# Side-chain replacements in a minibinder against a Bifidobacterium exonuclease domain-containing protein

Target, an exonuclease domain-containing protein from Bifidobacterium (possibly a single domain of it): MNFNDERPLRLLWLDIETTGVDPRTDRVLEISAWVTGMDATVVQARFHAICRPYAWESFRQGLSAWPARTHSANGLLSAVDAADPVDAQWVETRRRFDRFVSEQAREARLRPAGWNVQFDVRWLTRLTPGTMRLLDYRQMDVQSLCALIQDLNRPVGDLIISQAGTTDHRSEHCLTVEVERYRLCRAAILNGPLGSHEGASCTTN

Starting minibinder, 82 residues: MKIKISKKQLKLLGEEISDTLSNIKDILDDEIKLKAAKEYYDETIKLLKKWDKKDRKEFLDDYGDVLQELMDEIFDEIDKRR

Predicted starting complex, target first:
């Protein structure tokens, strides 16, 4: 029972790349997890794995057009093709992922973070529910932060999204883009009315 | 270094592994049984790594889903006890 609340809060950035959107019939091909502080200035720990589904050659032939083209172009299909079937199978990947998260959770309360991170949390909760129960129940969804900023100030929100670039849908590149968007969202918020409420410290010395 | 196995040997081994893990899973009611199941899986992985890549792939294509289902349940039960 985890009642120790004295650990610092950190973000657990999650991105999975899949063959499709349905965790019952689709498969995870790549997973990254990064741990940062709440300001996301330093990646303190990293996890990355390629996952090779069972009967991959047959599954690959049945991919729909978007994942087939996207993951061919970004090199993910080649990485899965080359992966060792034992080392890259889900059971072994899960063991490494579970170890990474448990070790980080001893040091910090971990809040899931990412772009539409509920997708990743739903998938991983199905795949490794014990590890996902270690995480803070609140999520930091950068897509929601950007949507709010766009609603309040569309040019600023659009700039935040575009300035971080577009992802090639490899998990580490996705996290790079998402972390940068989060940092830009934080900067926009700190320079707004909350910063104005704290503006007395800026004007006093 | 890599061991070649026949298709018949592969099928017999896959059935024995699946049956053993399934039987252990059906009696997963204490720490000793969970540890035994995990050790059996670890030894199975060591055996598979001695095979060439084609044979490991063929085995997992046939038995990987069953192995995953059994091991996921074992790991979930271990996690509940911690």

The site centers on the target's stretch from Asp84 to Asp98, much of it helical. Pro85, Val86, Trp90 and Val91 offer nonpolar surface among the charges of Asp84, Asp87, Glu92, Arg94 and Arg95. The target's Arg52 to Glu57 segment, which includes Tyr54, adjoins it, as do Pro129 and Gly130. The binder meets this surface with its second and third helices.

All structures and outcomes here are predictions from a model, with no experiment behind them. Each step makes one replacement in the working design, meaning the best so far, and is compared with it.

## Leu48 to Tyr

Changing Leu48 to Tyr in the binder's second helix gives a much poorer predicted binder. Leucine lies against the target's Val86, whereas the variant has no reliable docked arrangement. Tyrosine brings a larger ring and a polar hydroxyl, either of which might sit badly beside valine. Leu48 stays.

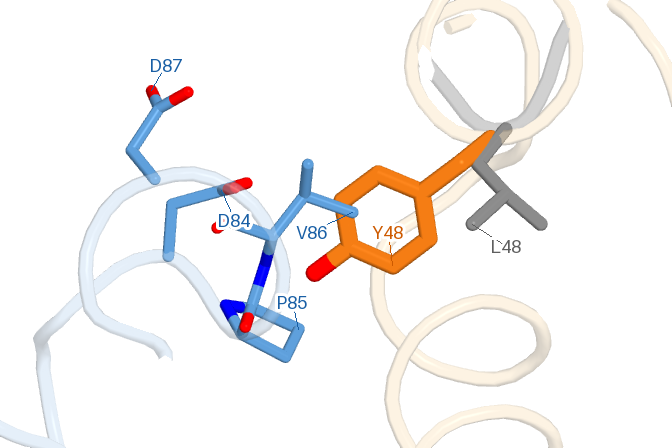
Leu48 to Tyr overlaid on the earlier pose near Val86, with the old side chain gray, the new one orange and target residues blue. The close-ups each come from a single predicted structure, whose polar contacts are dashed; the description keeps to bonds found in a majority of the models.

## Arg56 to Gln

Arg56 to Gln, in the third helix, is disfavored by the calculation. Arginine forms a salt bridge with the target's Asp84 and rests on Val86, while neutral glutamine touches Pro85 and Val86.

The neighbors adjust too: the binder's Lys53 takes over Asp84 but loses its hydrogen bond to the target's Ala82 backbone, and its Lys57 gives up a salt bridge to Glu57. No single loss can be blamed, and the replacement is set aside.

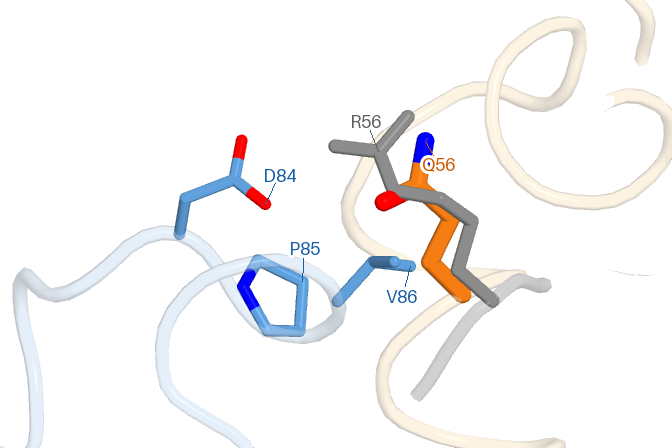
Arg56 to Gln, with the target's Asp84, Pro85 and Val86.

## Ile45 to Gly

With Ile45 to Gly, the design is far less likely to bind, by the model, and cannot be placed with confidence. Isoleucine reaches from the second helix to cover the target's Val86. Glycine removes that cover and tends to loosen helices, so both packing and shape may suffer. Ile45 is kept.

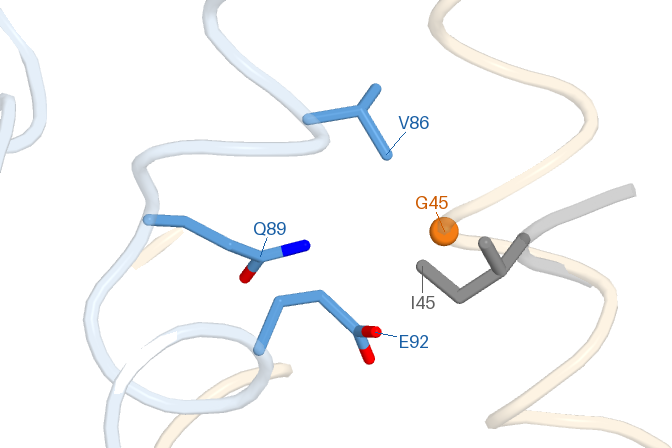
Ile45 to Gly overlaid on the earlier pose, beside the target's Val86, Gln89 and Glu92.

## Met71 to Val

The calculation strongly disfavors Met71 to Val. Methionine extends from the third helix onto the target's Val91, and the variant yields no dependable complex. Valine is also nonpolar, but it is shorter and branches next to the backbone, so it may be unable to make the same contact. Met71 remains.

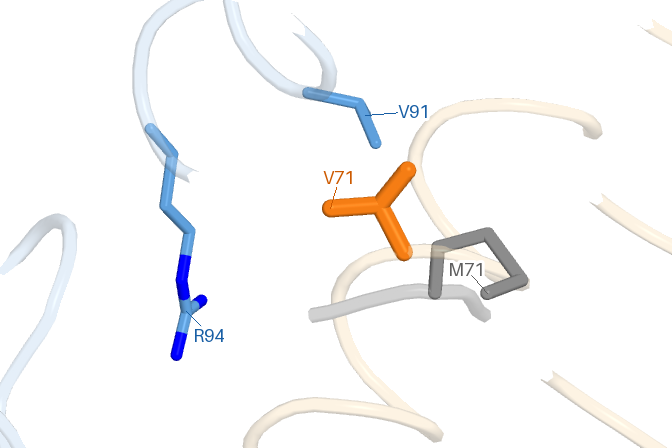
Met71 to Val overlaid on the earlier pose, near the target's Val91 and Arg94.

## Phe75 to Pro

Phe75 to Pro makes a far poorer predicted binder, with no credible pose, and is dropped. The third-helix phenylalanine spans the target's Val91, Arg94 and Arg95, whose long arginine side chains can offer packing surface as well as charge. Proline removes the aromatic ring and probably distorts the helix.

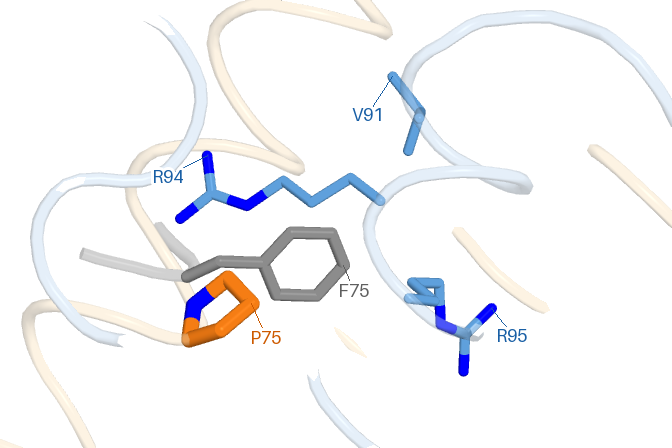
Phe75 to Pro overlaid on the earlier pose, by the target's Val91, Arg94 and Arg95.

## Asp65 to Pro

Asp65 to Pro, earlier in the third helix, is favored by the calculation. Aspartate only grazes the target's Tyr54, but proline packs against it. Proline rings often pair well with aromatic side chains, and the stiffer backbone may also help. Pro65 enters the working design.

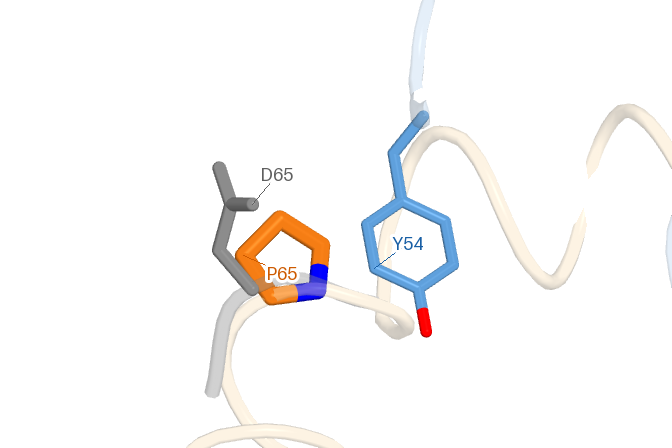
Asp65 to Pro, next to the target's Tyr54.

## Met71 to Ile

After Met71 to Ile, binding is much less likely, by the model. Methionine's contact with the target's Val91 gives way to an uncertain placement of the whole binder. Isoleucine is close to methionine in size but shares valine's early branch, which suggests that this position needs a flexible, unbranched reach. Met71 stays.

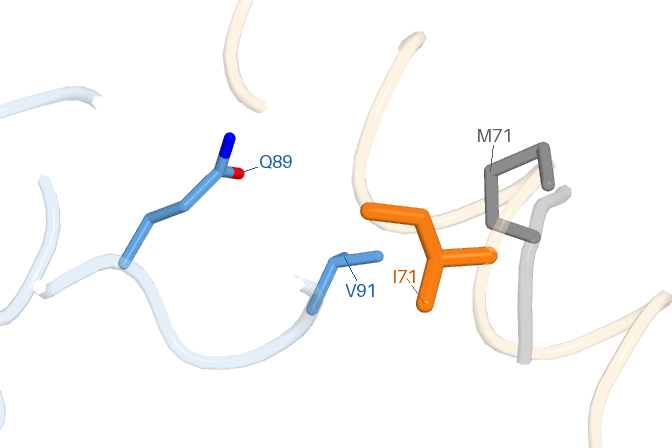
Met71 to Ile overlaid on the earlier pose, with the target's Gln89 and Val91.

## Asp72 to Leu

Asp72 to Leu is heavily disfavored by the calculation and is not kept. The third-helix aspartate makes a salt bridge with the target's Arg94, and the variant has no trustworthy pose. Leucine cannot balance arginine's positive charge, a likely source of the penalty.

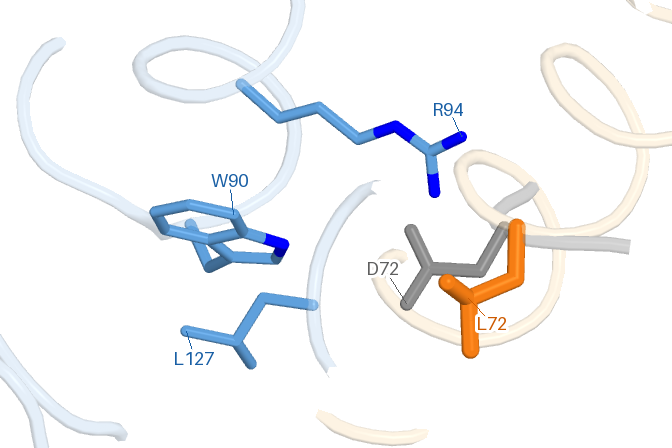
Asp72 to Leu overlaid on the earlier pose, near the target's Trp90, Arg94 and Leu127.

## Tyr41 to Phe

Tyr41 to Phe produces a much poorer predicted binder. In the working design, this second-helix tyrosine lies against the target's Val91 and Glu92 and hydrogen-bonds to Gln89 and Glu92. Phenylalanine lacks only the hydroxyl, yet no convincing complex emerges. That points to the hydrogen bonds as important, and Tyr41 is retained.

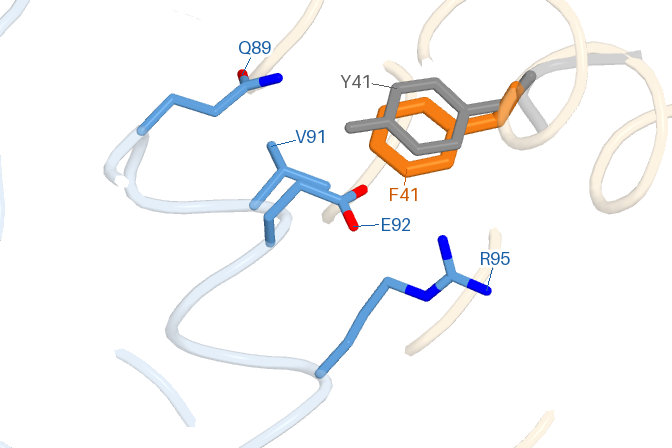
Tyr41 to Phe overlaid on the earlier pose, among the target's Gln89, Val91, Glu92 and Arg95.

## Arg56 to Asn

The model rates the Arg56 to Asn variant far less likely to bind, and cannot dock it reliably. Asparagine lacks the charge arginine offers the target's Asp84 and may be too short to cover Val86. It is also a weaker helix former than arginine or glutamine. The working design is unchanged.

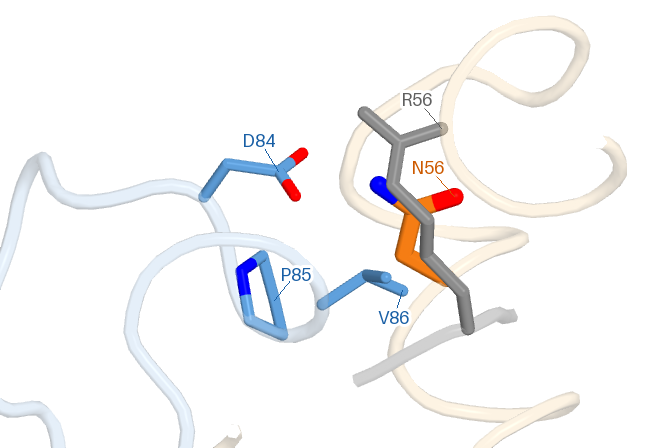
Arg56 to Asn overlaid on the earlier pose, with the target's Asp84, Pro85 and Val86.

## Leu48 to Phe

Leu48 to Phe leaves predicted binding about level, so leucine stays. Phenylalanine meets the target's Val86 just as leucine does. Elsewhere, the binder's Ile45 gains contact with Glu92 and its Lys53 loses the hydrogen bond to the Ala82 backbone.

Since a ring can fit here, tyrosine's hydroxyl is the likelier problem in the earlier step, although that step predates Pro65.

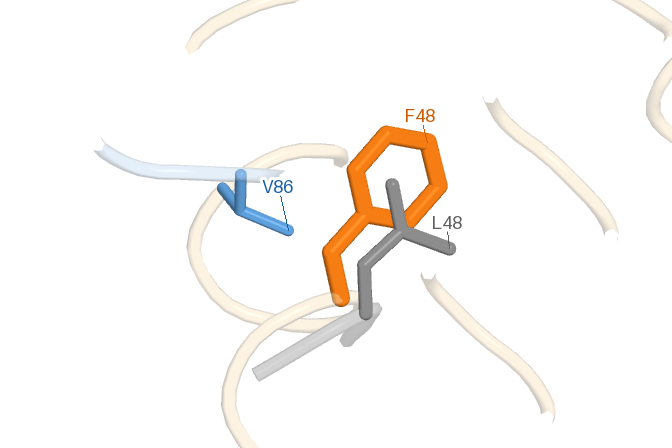
Leu48 to Phe, beside the target's Val86.

## Arg56 to Gln, with Pro65 present

Arg56 to Gln now gives a better predicted binder and joins the working design. Glutamine keeps the contact with the target's Val86 and gives up the Asp84 salt bridge. Other binder contacts go too: Leu48 with Val86, Lys53 with the Ala82 backbone, and Lys57 with Glu57.

These losses do not explain the gain. The only sequence difference from the earlier attempt is Pro65, so the effect seems to depend on context.

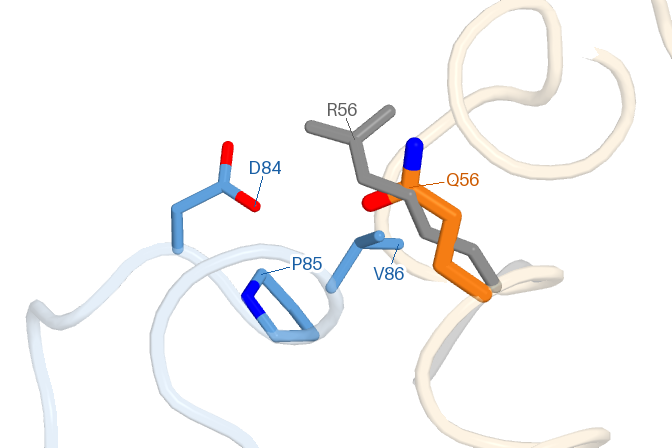
Arg56 to Gln, shown against the target's Asp84, Pro85 and Val86.

## Asp72 to Leu, with Gln56 present

In the updated working design, Asp72 to Leu is again strongly disfavored by the calculation. This time there is a pose to inspect, and leucine packs against the target's Arg94 where aspartate forms a salt bridge. Nonpolar contact appears to be a poor substitute for charge pairing, so Asp72 remains.

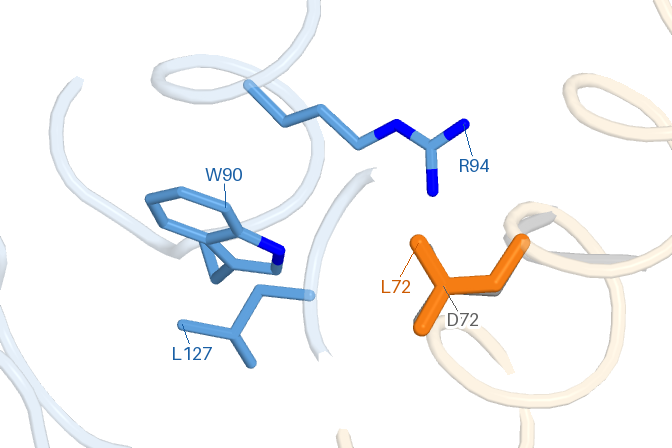
Asp72 to Leu, with the target's Trp90, Arg94 and Leu127.

## Asp72 to Phe

Asp72 to Phe is a poorer predicted binder, though the drop is smaller than with leucine. The ring touches the target's Trp90, Val91 and Arg94, but the salt bridge is gone. The binder's Gln68 also loses contact with Trp90, and its Asp76 with Pro129. Broader packing may partly offset the missing charge, but aspartate is kept.

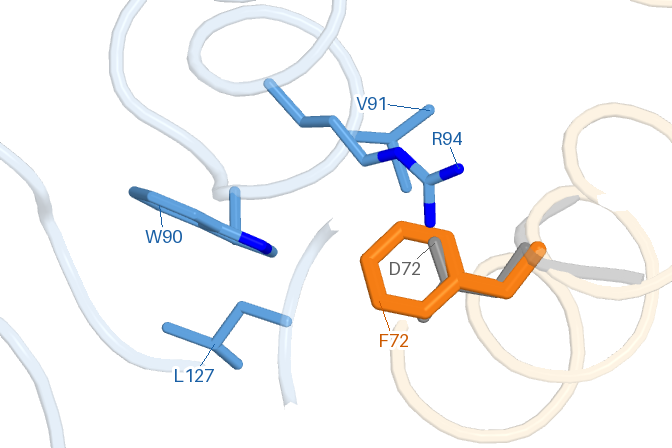
Asp72 to Phe, among the target's Trp90, Val91, Arg94 and Leu127.

## Phe75 to Met

Phe75 to Met makes the design far less likely to bind, by the model. Methionine reaches only the target's Arg94, losing phenylalanine's contacts with Val91 and Arg95. Unlike proline, methionine suits a helix, so the broad, flat ring itself appears to matter. Phe75 stays.

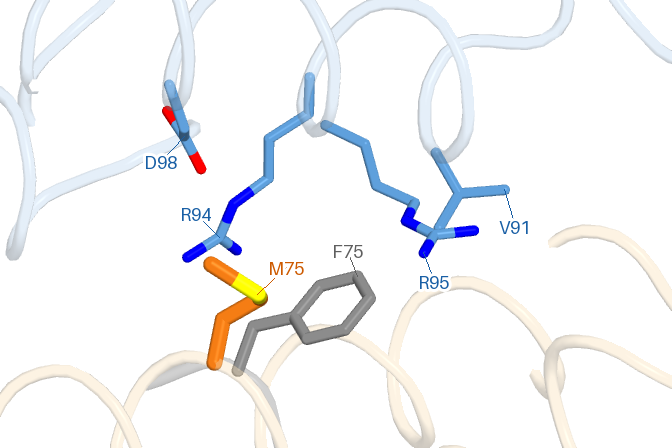
Phe75 to Met, facing the target's Val91, Arg94, Arg95 and Asp98.

## Lys57 to Arg

The calculation disfavors Lys57 to Arg in the third helix, and lysine is retained. Lysine packs against the target's Pro85 and Arg52, despite sharing the latter's positive charge. Arginine keeps the Pro85 contact and the nearby like charge but loses the packing on Arg52, which may account for the decline.

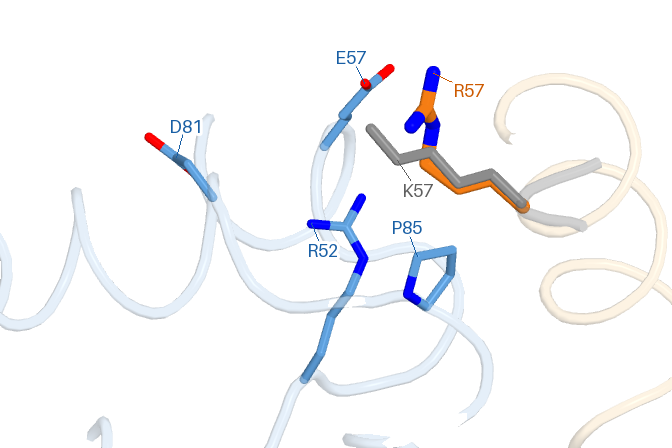
Lys57 to Arg, with the target's Arg52, Glu57, Asp81 and Pro85.

## Lys49 to Ile

Lys49 to Ile leaves a much poorer predicted binder, whose position on the target is uncertain. This second-helix lysine does two jobs: its carbon chain rests on the target's Val86, and its charged tip pairs with Asp87. Isoleucine could plausibly do only the first, and it is not adopted.

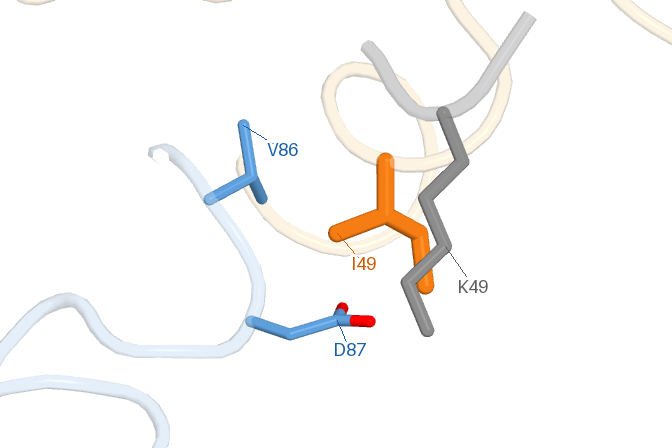
Lys49 to Ile overlaid on the earlier pose, by the target's Val86 and Asp87.

## The resulting design

The best design overall carries Asp65 to Pro and Arg56 to Gln. It is a far better predicted binder than the start, and its interface is modelled with confidence.

Final sequence: MKIKISKKQLKLLGEEISDTLSNIKDILDDEIKLKAAKEYYDETIKLLKKWDKKDQKEFLDDYGPVLQELMDEIFDEIDKRR

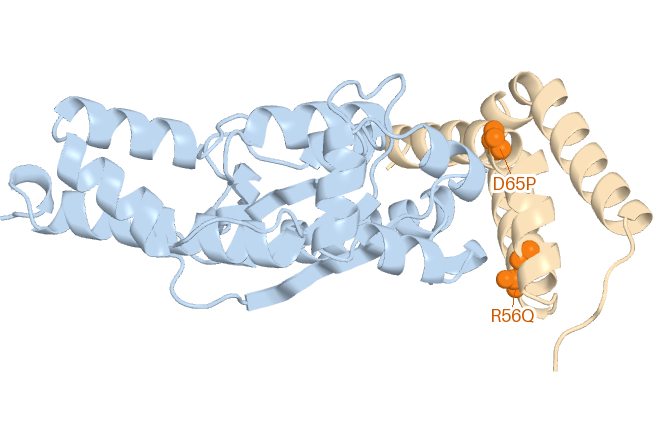
The whole final complex, with the target pale blue, the binder pale orange and side chains that differ from the start as orange spheres.

## What this target wants from a binder

The predictions favor close nonpolar cover of the target's Val86 and Val91. Toward Val86, the binder's Ile45 appears important, while position 48 accepts Leu or Phe. Toward Val91, they favor flexible Met71, aromatic Phe75, and Tyr41 with its hydroxyl available to the target's Gln89 and Glu92. The binder's Leu60 and Gln68 also pack across the site, but neither is varied here.

Around those contacts, the model prefers the binder's Lys49 opposite Asp87 and its Asp72 opposite Arg94. Binder residues Asp76 and Asp79 also pair with Arg94, and Asp42 with Arg95, though their contributions are untested. Pro65 is favored against the target's Tyr54, and Lys is preferred to Arg at binder position 57. Gln56 is favored only with Pro65 present, which shows that a salt bridge is not always needed.

The calculations argue against nonpolar replacements at binder positions 49 and 72, early-branching side chains at 71, and losing the ring at 75 or the hydroxyl at 41. They also disfavor Gly45, Tyr48 and Asn56.